The target is a polyhydroxyalkanoic acid system protein from Gammaproteobacteria, or possibly one domain of it. The binding site is mostly helical and centres on an oily patch of phenylalanine and leucine side chains, with charged residues around the edge. The binder is a 115-residue nanobody.

Target sequence: MSQISVERSHSLGLETARAKVGALAEKLTRDYGVECRWEGDTLQFSRTGVDGRIEVGEDKVRVDATLGFFFSALSSQIEHEIEKKLDKALQA

Starting nanobody: QVQLQESGGGLVQAGGSLRLSCAASGSIPSEYDLTWYRQAPGKQREWVATMAPDDFALYASSVEGRFTLSRDNAKNTVYLQMNSLKPEDTAVYYCNLLTRRGNYWGQGTQVTVSS

Backbone model:
Amino acid sequence: MSQISVERSHSLGLETARAKVGALAEKLTRDYGVECRWEGDTLQFSRTGVDGRIEVGEDKVRVDATLGFFFSALSSQIEHEIEKKLDKALQA
Amino acid sequence: QVQLQESGGGLVQAGGSLRLSCAASGSIPSEYDLTWYRQAPGKQREWVATMAPDDFALYASSVEGRFTLSRDNAKNTVYLQMNSLKPEDTAVYYCNLLTRRGNYWGQGTQVTVSS
Repeated sequence: MSQISVERSHSLGLETARAKVGALAEKLTRDYGVECRWEGDTLQFSRTGVDGRIEVGEDKVRVDATLGFFFSALSSQIEHEIEKKLDKALQA
Repeated sequence: QVQLQESGGGLVQAGGSLRLSCAASGSIPSEYDLTWYRQAPGKQREWVATMAPDDFALYASSVEGRFTLSRDNAKNTVYLQMNSLKPEDTAVYYCNLLTRRGNYWGQGTQVTVSS
């Protein structure tokens, strides 16, 4: 079982960053069947083999995820994809 | 106790398509990662794409949008559909099966993309 932690700074402010993360959540649901649920400014996400959260703040976004056996073998690739998607989501 | 056989490689013109197959035989468990790697002459082996349980698929940036994984569970076969091929896709393609019991490799199939 592997852990992923990725953090990015932003200058969008909480409301805009939350909206951007919400759009990412809709894409994850559509593309990967990930279930997403907001708890305050933290988005909880899960599917078989992947559980995690995205914490949205005024100037930072942090992703933490726990990977099951078959997804742990992909941990580097999944972390890289998370970094790419966050970087894209937090632009402008 | 698992044997893998790649097939579908060959010579193709740039812009063309090929479909690789990785057929598994033996005692194949219901859950596994099937990964395609490739190795060009003089280069390190490169991860291409992985099919994980519940049809989760992840692709290397260099092939995303051009390559697609699919699975036929009745035949114990995973396919790699390769479209819009480029000369830099030229390599020996290997499939790998990761299970809870072991890690198994095929012998590879050559893909050559001419310009």

Residues are numbered sequentially along each chain, without an antibody numbering scheme. Every structure and outcome here is computed, and none is measured.

At the start, the nanobody's CDR1 and CDR3 loops meet target Phe70, while CDR2 spreads across Tyr32, Arg47, Phe70, Phe71, Leu74, Gln77 and Ile78 of the target. Each step mutates the reference, meaning the best design so far, and only an improvement replaces it. All mutations are in the binder.

## Step 1: Positions 50 and 56

Does Thr50Glu/Phe56Leu sacrifice binding strength?

Prediction: Yes, a great deal of it.

In the reference, CDR2's Thr50 rests on target Leu74, and its Phe56 lies against target Tyr32, Arg47 and Phe71. The variant cannot be placed reliably, so its contacts are unknown. A charge beside leucine and the loss of an aromatic ring are both plausible costs.

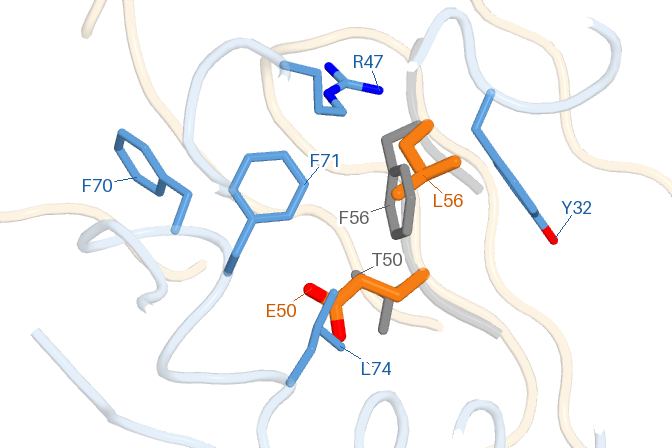
Thr50Glu/Phe56Leu laid onto the earlier pose near target Tyr32, Arg47, Phe71 and Leu74, with old side chains gray, new ones orange and target residues blue. Here and below, any dashes link polar atoms that lie close in one sampled model; the description keeps to bonds found in a majority of the models.

## Step 2: Positions 32 and 50

Tighter or looser binding after Tyr32Lys/Thr50Ala?

Prediction: Tighter, and this becomes the reference.

Binder position 32, in CDR1, only grazes target Phe70 with either side chain. Ala50 keeps the contact with target Leu74, which the framework's Trp47 now reaches too. A smaller, nonpolar residue may let that leucine settle in, though the two mutations share the credit.

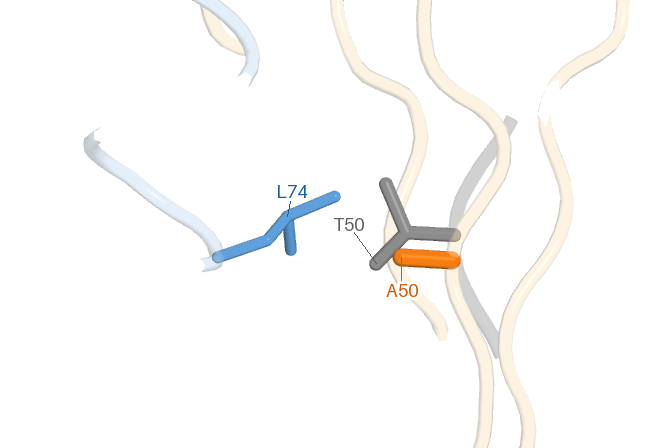
Thr50Ala beside target Leu74.

## Step 3: Positions 33 and 53

What is Asp33Asn/Pro53Leu likely to do to binding?

Prediction: Likely enhance it, so both mutations carry forward.

In CDR1, Asn33 still lies against target Phe70 and adds a hydrogen bond to its backbone, something an amide can donate and a charged aspartate cannot. In CDR2, Leu53 gives up proline's backbone hydrogen bond to target Arg47 but covers Phe71 as well as Phe70. Target Arg47 gains a salt bridge with binder Asp55 and loses touch with Phe56. Either mutation could drive the gain.

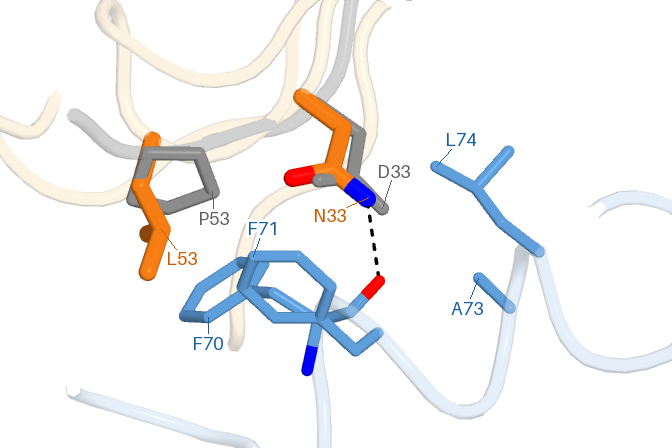
Asp33Asn/Pro53Leu near target Phe70, Phe71 and Leu74.

## Step 4: Position 31

Should the Glu31Asn variant bind worse than the reference?

Prediction: No, about the same, so Glu31 stays.

Both side chains sit against target Phe70 from CDR1. The negative charge appears to matter little here.

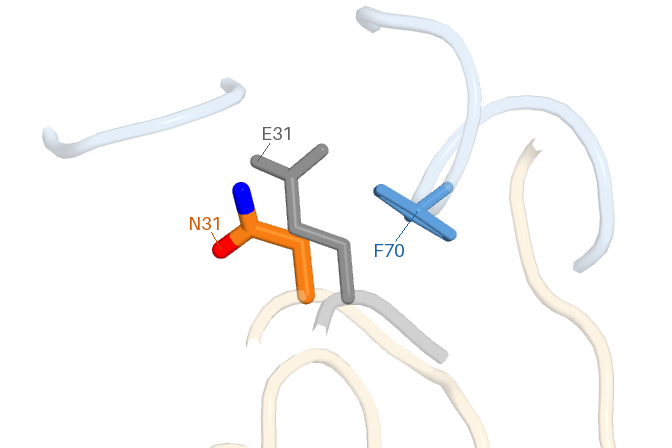
Glu31Asn beside target Phe70.

## Step 5: Position 53

Would Leu53Glu be a gain or a loss for binding?

Prediction: A large loss.

Leucine covers target Phe70 and Phe71, whereas glutamate finds no stable partner. The nanobody shifts, losing Asn33's hydrogen bond, Glu31's contact with Phe70 and Trp47's with Leu74. Binder Ala50 and Ala52 move onto Phe70 and Asp54 pairs with target Arg47, without making up the difference. Burying a carboxylate against aromatic rings is probably too costly.

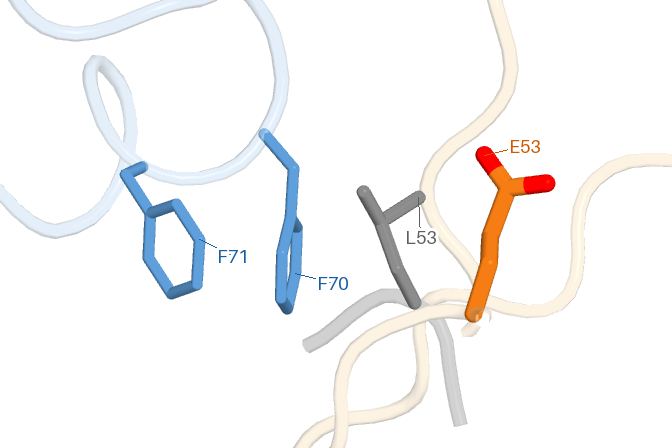
Leu53Glu near target Phe70 and Phe71.

## Step 6: Position 58

In the model, does Leu58Ile tighten or loosen the complex?

Prediction: Neither to speak of, and Leu58 stays.

Either isomer at this CDR2 position touches target Gln77, Ile78 and Glu81. This stretch of helix seems content with a hydrophobic side chain of that size, wherever it branches.

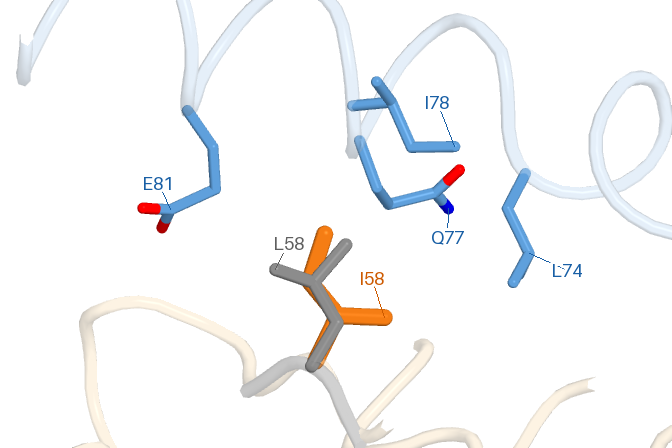
Leu58Ile near target Gln77, Ile78 and Glu81.

## Step 7: Positions 31 and 56

Does Glu31Thr/Phe56Trp cost binding strength?

Prediction: Yes, heavily.

Thr31 keeps the contact with target Phe70. Trp56 touches target Tyr32 and Phe71, as phenylalanine does, and adds Arg47. Elsewhere, however, binder Trp47 leaves Leu74 and Leu58 leaves Gln77. Since position 31 tolerates asparagine, the bulkier ring is the likelier cause, perhaps by levering the binder off the helix.

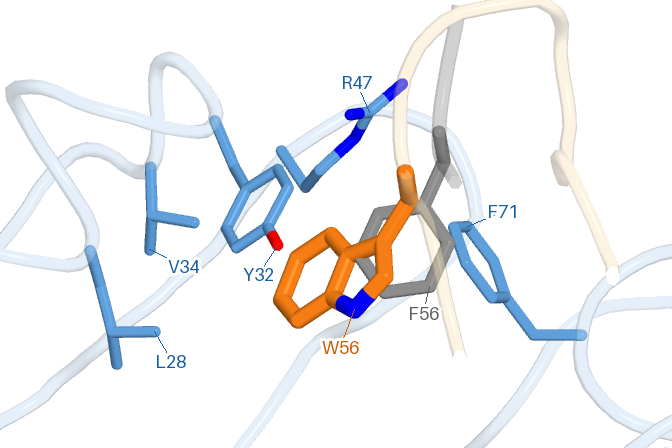
Phe56Trp near target Tyr32, Arg47 and Phe71.

## Step 8: Positions 50 and 53

Is binding tighter or looser with Ala50Tyr/Leu53Phe?

Prediction: Much looser.

Tyr50 keeps target Leu74, reaches Phe71 and hydrogen-bonds to the Phe70 backbone, and binder Leu98 also meets Phe70. But Phe53 no longer touches Phe71, Leu58 loses Gln77, and the salt bridge from binder Glu64 to target Lys84 breaks. Target Arg47 switches from Asp55 to Asp54. Two added rings may overfill the centre at the expense of the edges.

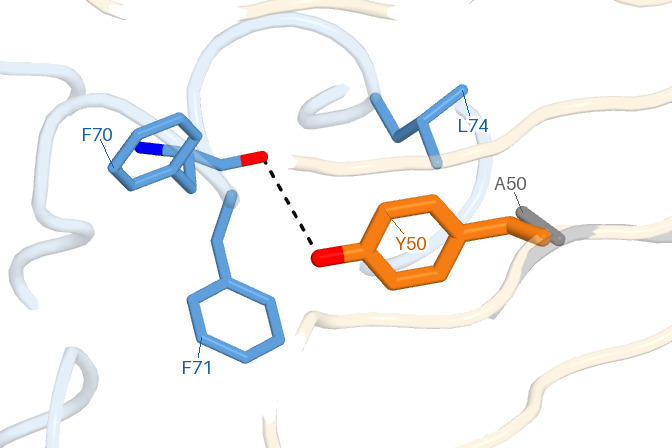
Ala50Tyr near target Phe70, Phe71 and Leu74.

## Step 9: Position 58

How is Leu58Gln likely to affect binding?

Prediction: Likely diminish it sharply.

Leucine lies along target Gln77, Ile78 and Glu81, but with glutamine no dependable pose emerges. Given that isoleucine is accepted, the position seems to need hydrophobic character despite its polar neighbours, probably to cover Ile78.

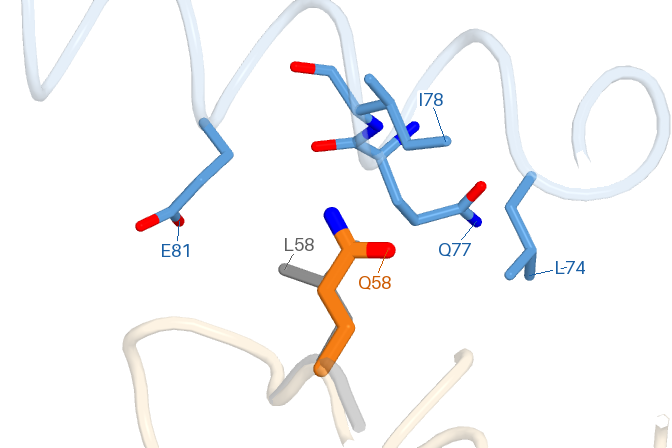
Leu58Gln laid onto the earlier pose near target Gln77, Ile78 and Glu81.

## Step 10: Positions 33 and 56

Should Asn33Leu/Phe56Val bind worse than the reference?

Prediction: Yes, worse.

Leu33 touches target Phe70 and Leu74 but cannot make asparagine's hydrogen bond. Val56 keeps target Phe71 and trades Tyr32 for Arg47. Binder Leu58 moves from Gln77 and Glu81 to Phe71, Leu98 reaches Phe70, and Glu64 swaps target Lys84 for Lys85. The missing bond and the missing ring could each contribute.

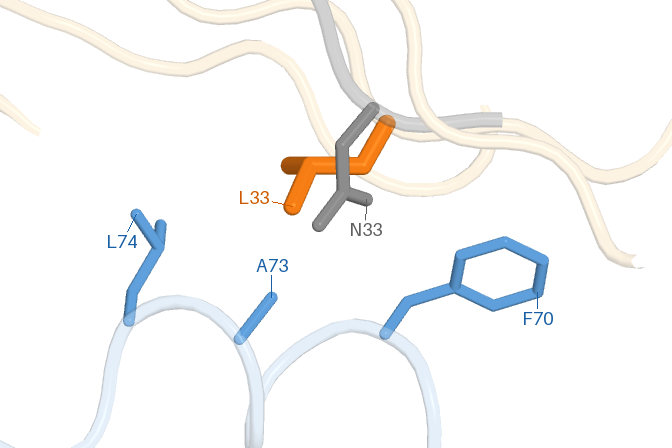
Asn33Leu near target Phe70, Ala73 and Leu74.

## Step 11: Positions 33 and 53

Is Asn33Met/Leu53Phe a gain or a loss?

Prediction: A loss.

Met33 likewise gains target Leu74 and forfeits the hydrogen bond. As in step 8, Phe53 touches Phe70 but misses Phe71, binder Leu98 meets Phe70, and Asp54 replaces Asp55 at target Arg47. Extra oily contact does not seem to repay what is lost, though neither mutation is isolated.

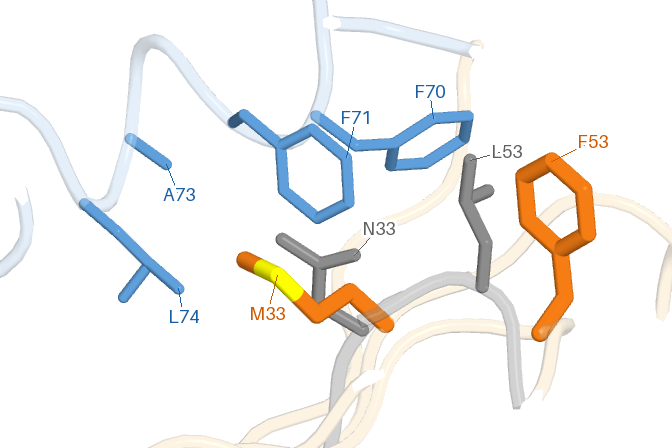
Asn33Met/Leu53Phe near target Phe70, Phe71 and Leu74.

## Step 12: Positions 35 and 100

Does Thr35Ile/Arg100Gln tighten or loosen the modelled complex?

Prediction: It loosens it.

Position 35 in CDR1 only brushes target Leu74 before and after. In CDR3, Gln100 meets target Phe69 and Phe70 just as arginine does. Arginine's flat, charged tip often suits aromatic rings, but the contacts themselves do not explain this loss.

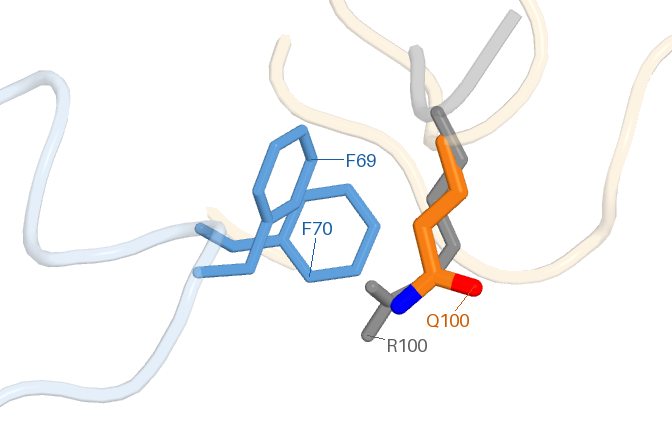
Arg100Gln near target Phe69 and Phe70.

## Step 13: Position 52

Does Ala52Ile sacrifice binding strength?

Prediction: No, strength improves, and this is the new reference.

Alanine at this CDR2 position reaches only target Phe71. Isoleucine touches Phe70, Phe71 and Leu74 together, apparently filling spare room in the middle of the hydrophobic patch. As the only mutation, it earns the credit.

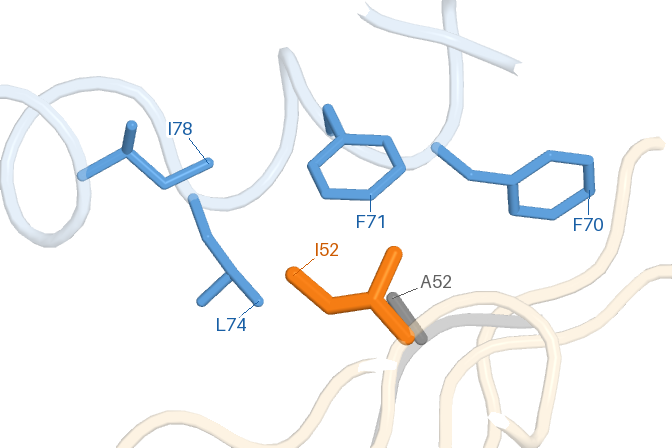
Ala52Ile near target Phe70, Phe71 and Leu74.

## Step 14: Positions 52 and 99

Tighter or looser after Ile52Val/Thr99Ser?

Prediction: Looser.

Val52 touches the same three target residues with one carbon fewer. Position 99 in CDR3 hardly meets target Phe69 and Phe70 either way. A less snug fit at 52 is plausible, but the unchanged contacts cannot settle it.

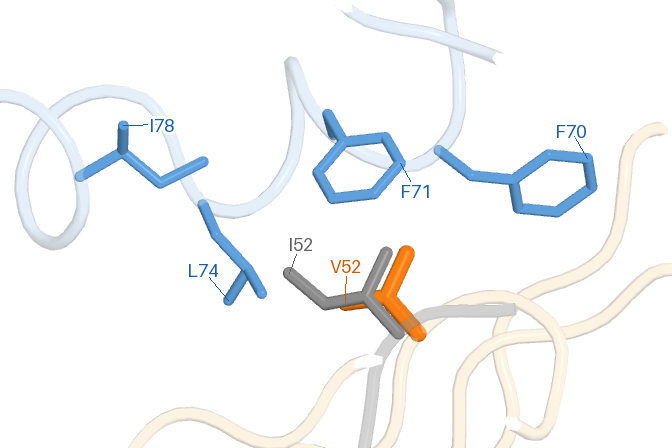
Ile52Val near target Phe70, Phe71 and Leu74.

## Step 15: Positions 52 and 55

What will Ile52Val/Asp55Glu likely do to binding?

Prediction: Likely diminish it greatly.

Here Val52 keeps target Phe70 and Phe71 but loses Leu74. In CDR2, Glu55 has aspartate's charge yet fails to hold the salt bridge with target Arg47, and binder Leu58 slips off Gln77 and Glu81. The drop exceeds that of step 14, suggesting that side-chain length matters at 55.

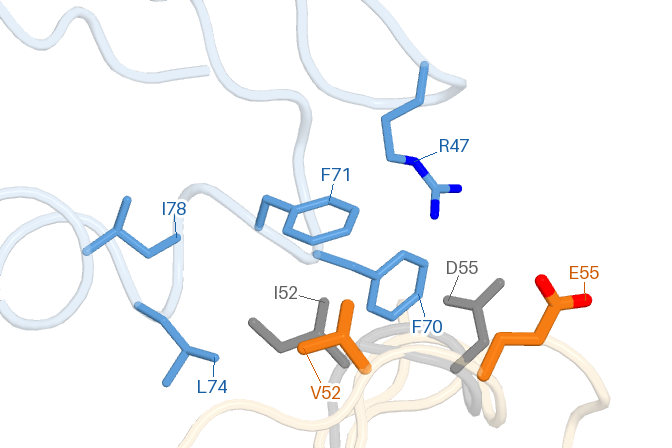
Ile52Val/Asp55Glu near target Arg47, Phe70, Phe71 and Leu74.

## Step 16: Positions 52 and 57

Should the Ile52Lys/Ala57Thr variant bind worse than the reference?

Prediction: Yes, far worse.

Lys52 retains only target Phe71 of isoleucine's three partners, and binder Leu58 loses Glu81. Position 57, also in CDR2, merely skims target Tyr32 in both designs. A charge in the oily centre is the more probable cause.

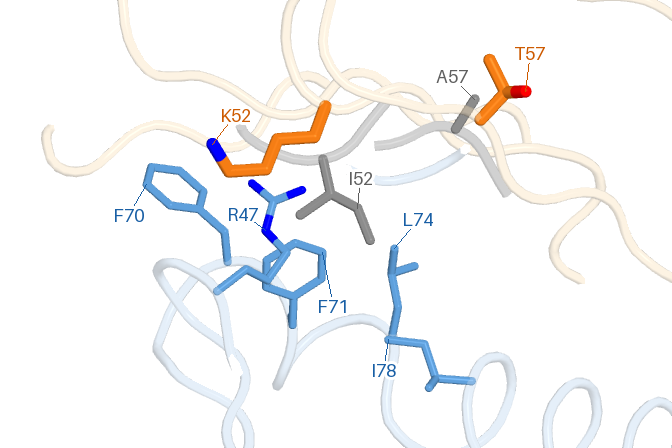
Ile52Lys/Ala57Thr near target Arg47, Phe70, Phe71 and Leu74.

## Step 17: Positions 56 and 98

Would Phe56Gln/Leu98Met be a gain or a loss?

Prediction: A large loss.

In this reference, Phe56 lies against target Tyr32, Arg47 and Phe71, and CDR3's Leu98 against Phe69. Neither replacement keeps a lasting contact. The binder shifts, pulling Ala50 from Leu74, Leu53 from Phe71 and Leu58 from Gln77. Losing the ring may remove an anchor, although Met98 could share the blame.

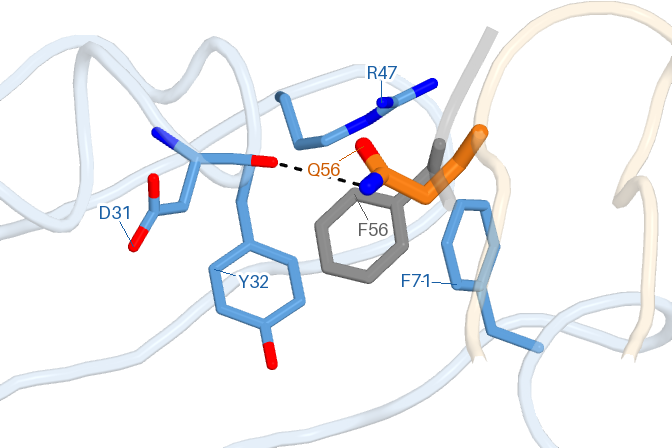
Phe56Gln near target Tyr32, Arg47 and Phe71.

## Step 18: Position 53

In the model, does Leu53Ile tighten or loosen the complex?

Prediction: It loosens the complex.

Isoleucine still touches target Phe70 and Phe71, but binder Ala50 loses Leu74. Branching closer to the backbone may nudge the loop, so shape seems to count here along with hydrophobicity.

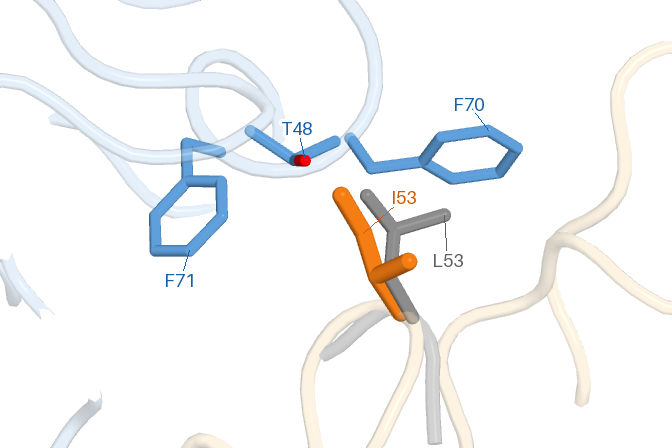
Leu53Ile near target Thr48, Phe70 and Phe71.

## What this target wants

The best design is the one from step 13, carrying Tyr32Lys/Asp33Asn/Thr50Ala/Ala52Ile/Pro53Leu. It is predicted to bind far better than the start, and its interface is modelled with confidence.

Final nanobody: QVQLQESGGGLVQAGGSLRLSCAASGSIPSEKNLTWYRQAPGKQREWVAAMILDDFALYASSVEGRFTLSRDNAKNTVYLQMNSLKPEDTAVYYCNLLTRRGNYWGQGTQVTVSS

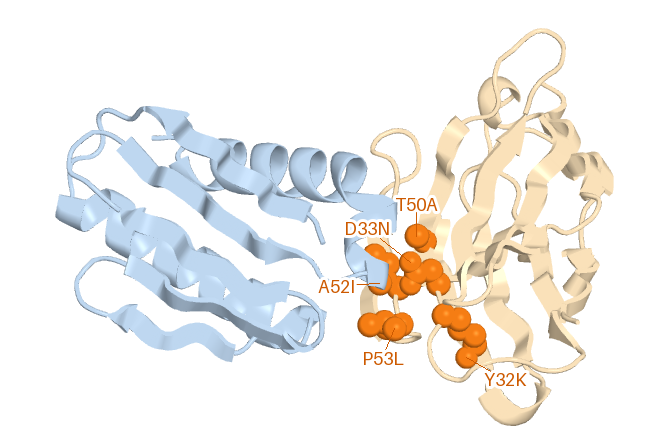
The whole final complex, with the target pale blue, the binder pale orange and side chains that differ from the start as orange spheres.

The predictions favor a closely fitted hydrophobic cover over target Phe70, Phe71 and Leu74. Binder Ile52 spans all three, Leu53 sits on the two rings, and a small Ala50 joins Trp47 at Leu74. On the flanks, they favor leucine or isoleucine at 58, against target Ile78, and phenylalanine at 56, against target Tyr32, Arg47 and Phe71, though 56 is only ever changed alongside another position. Binder Leu98 and Arg100 cover target Phe69.

The favored polar contacts are specific: binder Asn33 bonds to the target's Phe70 backbone, Asp55 pairs with Arg47, and the framework's Ser61 and Glu64 meet Lys84. Position 31 can do without its charge.

The predictions argue against charges at binder positions 50, 52 and 53, a polar residue at 58, and larger rings at 50, 53 or 56, with the firmest evidence coming from the single mutations at 53 and 58. Even a swap between isomers deserves a check, since leucine to isoleucine is predicted to be neutral at 58 and costly at 53.